# Mutations in a Minibinder Against the Flagellar Assembly Factor FliW

The target was the flagellar assembly factor FliW from Clostridium.

Target sequence: MMTAEEKDKNVITFNNGLPGFESLKTFVLEDIEGSEPFKNLKSTEDENIGFVTIVPFDFKVDYEVKLTEAVINSLKIEAPEDVLILNTVTLNSDAKKITTNLKAPIIINSKNNLGYQMILDRENYSIKHPLIKE

Starting binder sequence: QPPPEYSEEFRQTPAYKALRRQGLENIGGFDKLSEEEKREIVRRFRERLYENYGDDAEEVIRLLAQ

A model of the two together, with the target as the first chain:
């Protein structure tokens, strides 16, 4: 059971929702016991909606997320330190088939918990990039 | 005011439709997996981190989990 303080600490507001889920505006970023560094981004408005996420690291591609002026202004980003980036993960019982979405990173201003999911215009950023390479 | 809405033109693209389908297929996060499956996923991911960061991997895991 999460405390009210833990929920408030992780609450993220997406004023436009997420692609395909535009009516859902608020999410909680939850730790998963024993499954660090993965986190659940769960809707507070529909308990059946949530996504596994991970912070980007060395995916063995040149992964660069350039924020647009619109995103910077709407999320009120003032410095690089404000920015948290999350990539969603598509789970599979075969670990070699687990993928992460490099094309549509979730951008969060960690100082005010405003979020927006960007869609990047680089063809080499896959929606189904293997998380675990052989 | 909120960030730009996703345009109608973008919503008709294969990219948008793929994102929506991915979201629908992956609803529920880790709750869909057995404990054994969760442990294997985490174990394999940590192995990749050790390959990339060596002795620094545990600090990387700690920072990513904050």

The structures and binding effects reported here, though plausible, were all computed, and none was measured.

## R48L

With R48L engineered into the binder, the target was predicted to find it a tighter partner than the starting design. Position 48 lies on the binder's third helix. Arg48 had made only marginal contact with the target's Lys60, Leu131, Ile132 and Lys133, whereas Leu48 rested against target Ala95, Lys96 and Ile132. A nonpolar side chain probably suited Ala95 and Ile132 better than a charged one. R48L was carried forward.

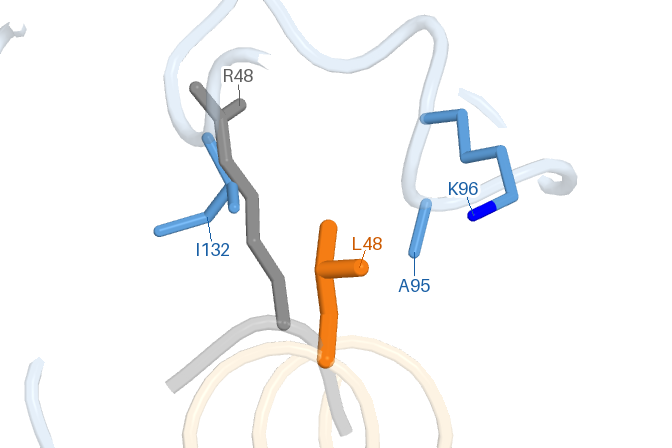
Close-up of R48L, with the old side chain in gray, the new one in orange and target residues Ala95, Lys96 and Ile132 in blue. Only one of the repeated predictions is pictured each time, with dashes for its possible hydrogen bonds; the discussion ignores those that don't recur across predictions.

## R44K

With R44K in place, the binder was predicted to match the best design so far. The side chain of Arg44, on the third helix, had hydrogen-bonded to the backbone of the target's Ser93. Lys44 kept the positive charge but only skimmed target Ser93 and Ala95. The lost hydrogen bond was apparently worth little here. The mutation was not kept.

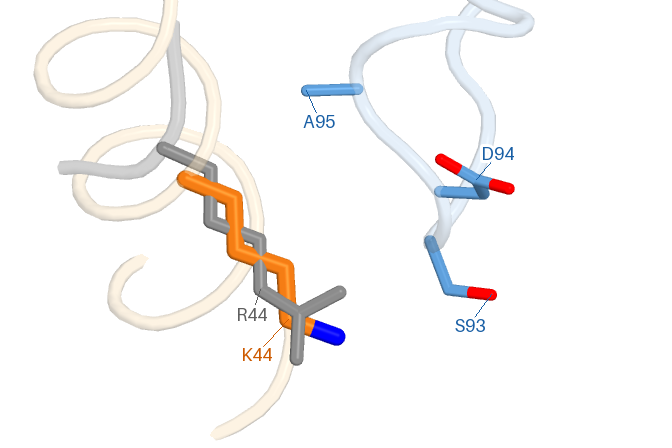
Close-up of R44K, with target residues Ser93, Asp94 and Ala95.

## P2F and L19T

By the model's reckoning, the candidate with P2F and L19T was a stronger binder than the best design so far. Pro2, in the binder's N-terminal loop, had grazed the target's Ser74; Phe2 instead lay against target Asn15. Leu19, on the second helix, had touched target Ala104, Ile119 and Ile127. Thr19 kept Ala104, added the target's Pro19 and formed a hydrogen bond with target Asn101, a polar partner that leucine could not have engaged in this way. The two mutations came together, so the predicted gain could not be assigned to either. Both were carried forward.

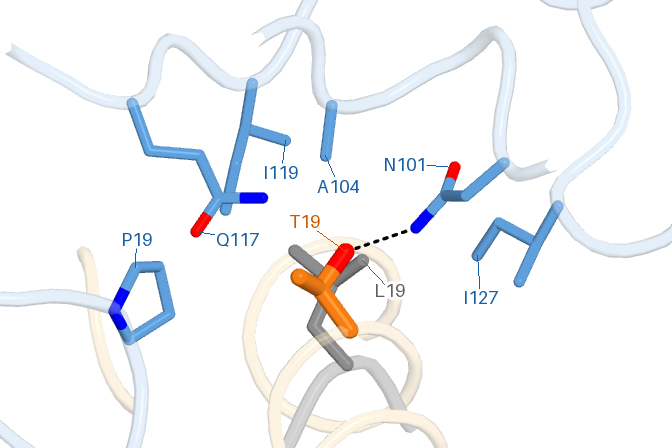
Close-up of L19T, with target residues Pro19, Asn101, Ala104, Gln117, Ile119 and Ile127.

## E51L

The thing to know about E51L is that it was predicted to leave the interaction with the target alone. Position 51 is on the third helix, and neither Glu51 nor Leu51 held a lasting contact with the target. Swapping a charged side chain for a nonpolar one probably mattered little because the target was out of reach. Glu51 was retained.

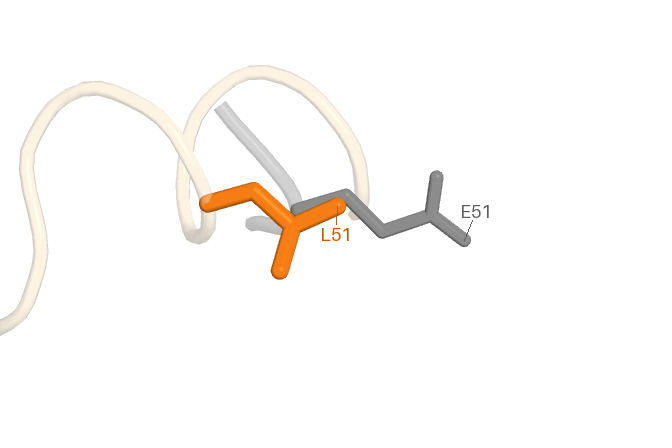
Close-up of E51L, where no target residue is close enough to be drawn.

## A65R

A65R probably made no difference to binding, according to the prediction. Residue 65 sits near the C-terminal end of the fourth helix. Both Ala65 and Arg65 lay against the target's Glu36, and both used their backbone to hydrogen-bond with target Lys39. Although arginine and Glu36 carry opposite charges, no salt bridge appeared between them, which may be why the longer side chain brought no advantage. Ala65 was retained.

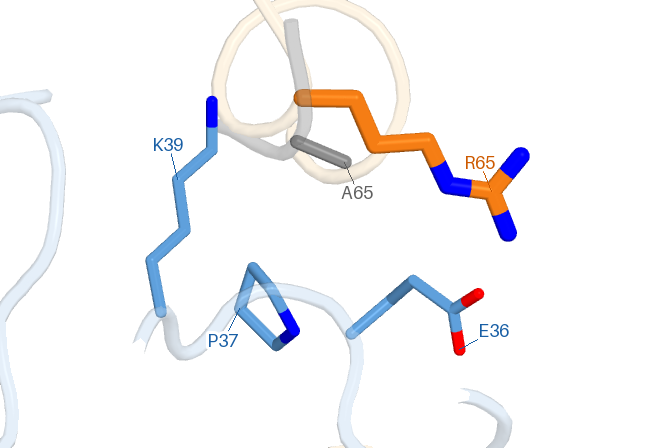
Close-up of A65R, with target residues Glu36, Pro37 and Lys39.

## E35D

For the E35D candidate, predicted affinity for the target stayed level with that of the best design so far. Position 35, at the third helix, had no steady contact with the target before or after the mutation. Aspartate is shorter than glutamate but has the same negative charge, so little change would be expected. A salt bridge between the binder's Arg46 and the target's Glu36 was missing from this model, without a predicted penalty. Glu35 was retained.

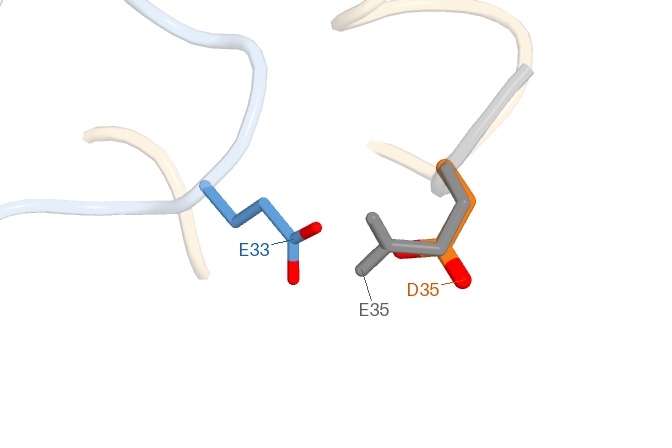
Close-up of E35D, with target residue Glu33.

## F2N

With F2N engineered into the binder, the target was expected to find it an unchanged partner. This mutation revisited the N-terminal loop, replacing the Phe2 introduced earlier. Phe2 had lain against the target's Asn15; the smaller, polar Asn2 held no steady contact. The aromatic ring's contact therefore seemed to contribute little in this context. Phe2 stayed in the best design so far.

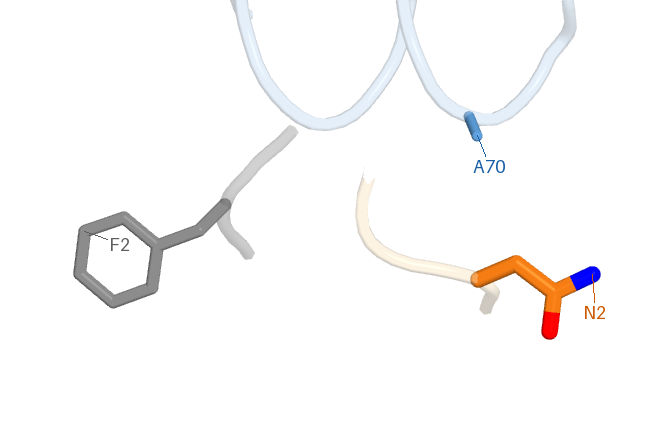
Close-up of F2N, with target residue Ala70.

## Q22Y

With Q22Y in place, the binder was predicted to outbind the best design so far. On the second helix, Gln22 had made a single hydrogen bond, to the target's Thr90. Tyr22 reached a much wider patch, touching target Thr88, Val89, Thr90, Thr100, Asn101, Ile127 and Lys128. Its side chain also hydrogen-bonded with Thr90 and Thr99 and with the backbone of Thr90, Thr99 and Thr100. Tyrosine probably suited this mixed surface because it combines a broad aromatic ring with a polar hydroxyl. Q22Y was carried forward.

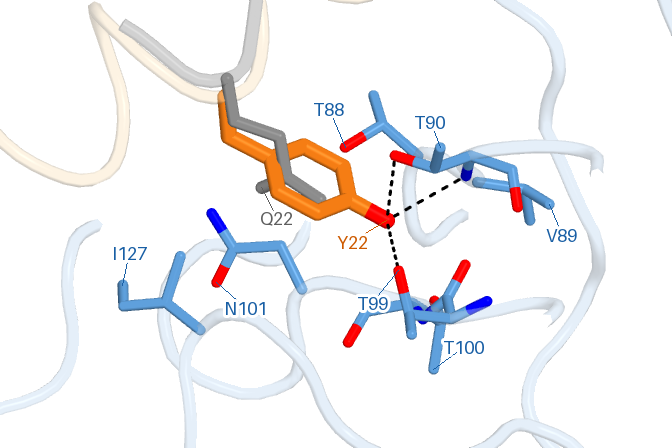
Close-up of Q22Y, with target residues Thr88, Val89, Thr90, Thr99, Thr100, Asn101 and Ile127.

## G29F

By the model's reckoning, the G29F candidate was a weaker binder than the best design so far. Gly29, in the loop after the second helix, had paired backbone to backbone with the target's Gly50 through a hydrogen bond. Phe29 lost that bond and found no steady contact in exchange. The large side chain was probably hard to accommodate where glycine had sat close to the target. Gly29 was retained.

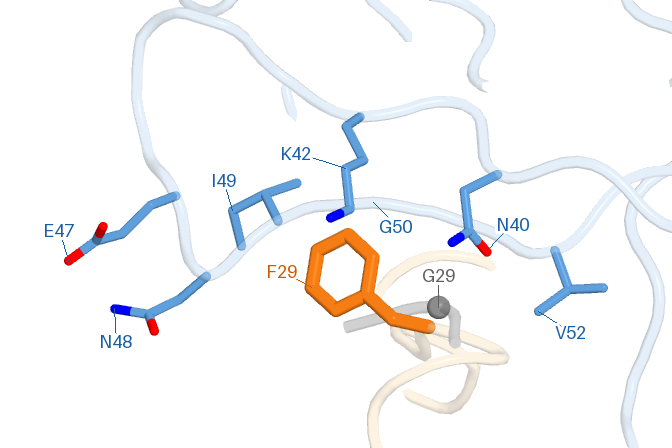
Close-up of G29F, with target residues Asn40, Lys42, Glu47, Asn48, Ile49, Gly50 and Val52.

## G29A

The thing to know about G29A is that it was predicted to weaken the interaction with the target. Here the same loop glycine received only a methyl group, yet the backbone hydrogen bond to the target's Gly50 again disappeared and nothing steady replaced it. The hydrogen bond between the binder's Thr19 and target Asn101 was also lost. Even a small side chain seemed to be unwelcome at this position. Gly29 was retained.

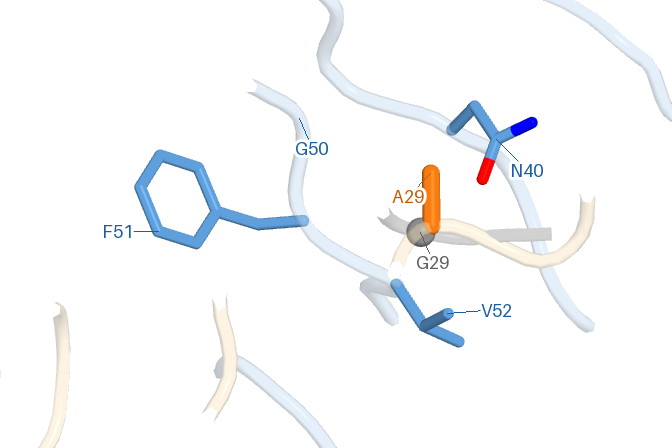
Close-up of G29A, with target residues Asn40, Gly50, Phe51 and Val52.

## V60I

V60I probably improved binding, and the predicted gain was large. Val60, on the fourth helix, had only brushed the target's Phe57, while Ile60 settled against it. Elsewhere, the binder's Tyr53 gained contact and a hydrogen bond with target Asp58, and its Ile61 met target Pro37. Isoleucine's extra carbon probably helped it fill space beside the Phe57 ring, although so small an addition does not fully explain so large an effect. V60I was carried forward.

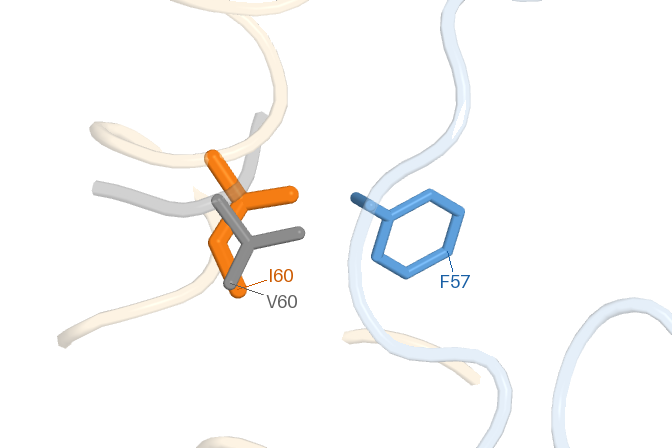
Close-up of V60I, with target residue Phe57.

## I41W and F45V

For the candidate with I41W and F45V, predicted affinity for the target fell far below that of the best design so far. Both positions are on the third helix. Ile41 had touched the target's Leu91; Trp41 contacted target Phe38, Val52, Val89, Asn92 and Ile98, and its side chain hydrogen-bonded to the backbone of Asn92. Phe45 had covered target Pro37, Phe38, Ile98, Leu131 and Ile132, but Val45 kept only Phe38. The smaller valine may have left nonpolar surface uncovered, though the paired test could not separate the two effects. Neither mutation was kept.

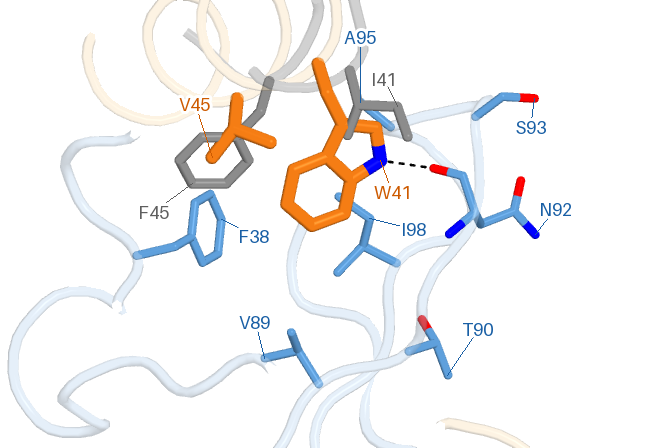
Close-up of I41W and F45V, with target residues Phe38, Val89, Thr90, Asn92, Ser93, Ala95 and Ile98.

## Y53Q

With Y53Q engineered into the binder, the target was predicted to find it a much looser partner. Tyr53, toward the end of the third helix, had lain against the target's Phe57 and Asp58 and hydrogen-bonded with Asp58. Gln53 retained only a fleeting contact with Asp58. Glutamine is polar but has no aromatic ring to set against Phe57, a likely reason for the predicted loss. Tyr53 was retained.

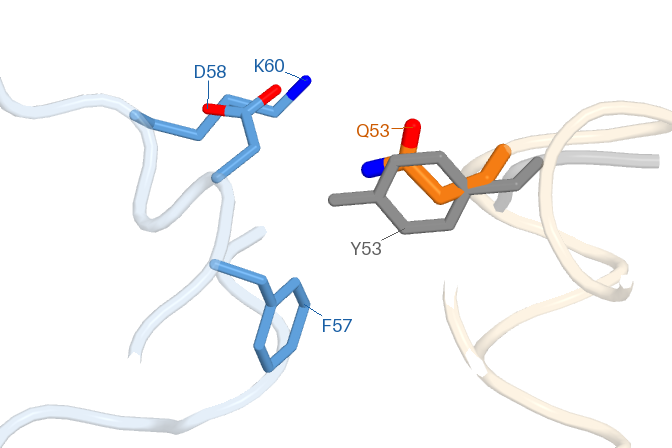
Close-up of Y53Q, with target residues Phe57, Asp58 and Lys60.

## F45P

With F45P in place, the binder was predicted to underperform the best design so far by a wide margin. Pro45 still met the target's Pro37, Phe38 and Ile132, and added Phe59, but lost Ile98 and Leu131. Contacts made by the binder's Leu48 and Leu49 also thinned. Proline commonly disrupts helices, so the mutation may have disturbed the third helix as well as removing an aromatic ring. Phe45 was retained.

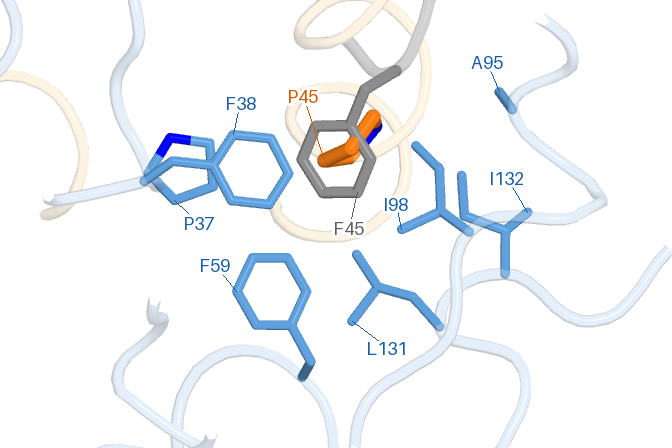
Close-up of F45P, with target residues Pro37, Phe38, Phe59, Ala95, Ile98, Leu131 and Ile132.

## R46G

By the model's reckoning, the R46G candidate was a weaker binder than the best design so far. Arg46, on the third helix, had formed a salt bridge with the target's Glu36, and its side chain had also hydrogen-bonded to that residue's backbone. Gly46 had no steady contact. Losing the positive charge opposite Glu36 probably accounted for at least part of the predicted drop. Arg46 was retained.

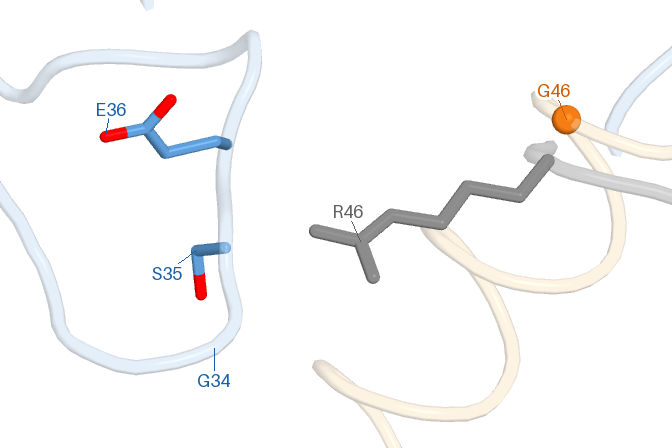
Close-up of R46G, with target residues Gly34, Ser35 and Glu36.

## L48R

The thing to know about L48R is that it was predicted to weaken the interaction with the target. It restored the starting arginine in a binder that had since changed elsewhere. Arg48 kept the contacts with target Ala95, Lys96 and Ile132 and gained a salt bridge with target Glu134. That gain apparently did not repay the cost of placing a charge beside nonpolar Ala95 and Ile132. Leu48 was retained.

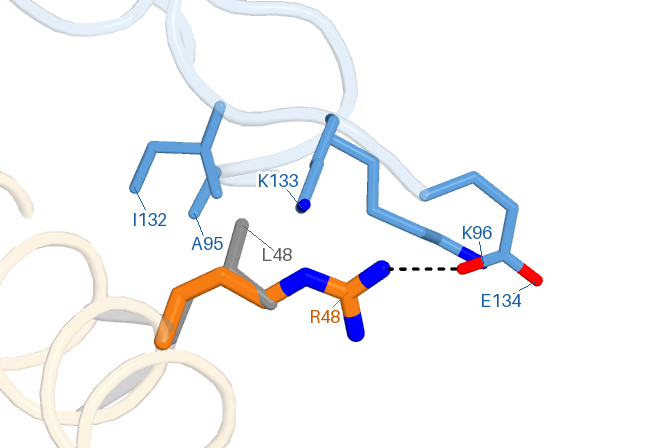
Close-up of L48R, with target residues Ala95, Lys96, Ile132, Lys133 and Glu134.

## A18H

A18H probably impaired binding, and the predicted loss was large. Both Ala18 and His18, on the second helix, touched the target's Ile127, but the salt bridge between the binder's Glu25 and target Lys128 vanished. Histidine's greater bulk and polarity may have suited the spot poorly, although the contacts only partly explain the size of the effect. Ala18 was retained.

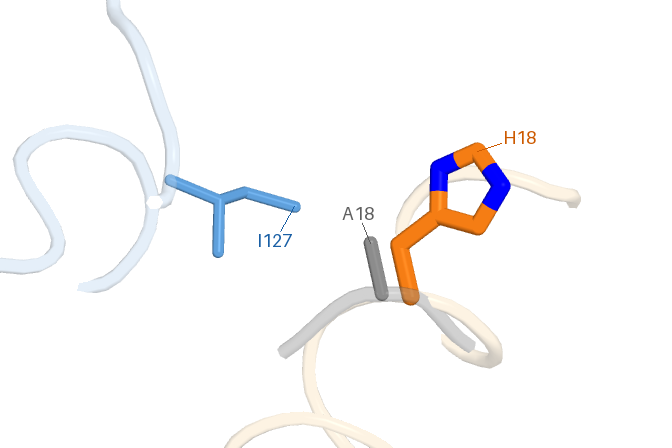
Close-up of A18H, with target residue Ile127.

## Final Design

The overall best was the V60I candidate, which combined R48L, P2F, L19T, Q22Y and V60I. It was predicted to bind far better than the starting design.

Final binder sequence: QFPPEYSEEFRQTPAYKATRRYGLENIGGFDKLSEEEKREIVRRFRELLYENYGDDAEEIIRLLAQ

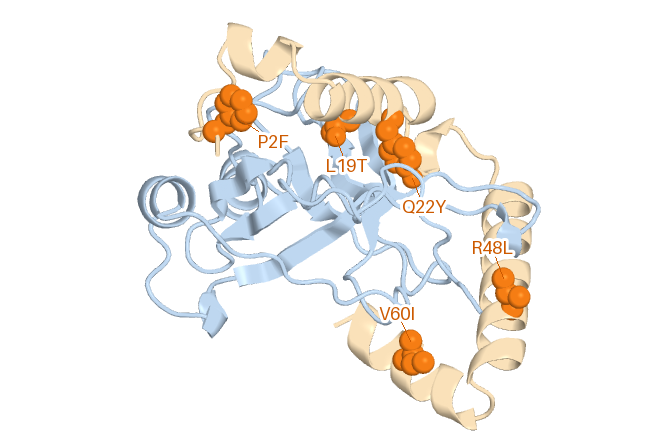
The whole final complex, with the target in pale blue, the binder in pale orange and the side chains that differ from the start as orange spheres.

## What This Target Wants From a Binder

The predictions favored an aromatic and nonpolar core along the binder's third and fourth helices. Phe45 covered target Pro37, Phe38, Ile98, Leu131 and Ile132, and proline there was strongly disfavored; valine also failed, but only alongside I41W. Tyr53 offered both a ring for target Phe57 and a hydrogen bond to Asp58, which glutamine did not replace. Ile60 was preferred to valine beside Phe57, and leucine to arginine at position 48 in both directions tested.

On the second helix, position 22 favored tyrosine over glutamine, while position 18 favored small alanine over histidine. Thr19 was a promising partner for target Asn101, but its value remained unproven because it arrived with P2F. Polar contacts also counted at Arg46, whose positive charge faced target Glu36, and at Gly29, where both added side chains cost the backbone bond to target Gly50.

The predictions advised against bulk at positions 18 and 29, proline at position 45, and exchanging nonpolar contact for charge at position 48. The single mutations tested at positions 2, 35, 44, 51 and 65 changed little, so those sites appeared more tolerant, at least of the substitutions tried.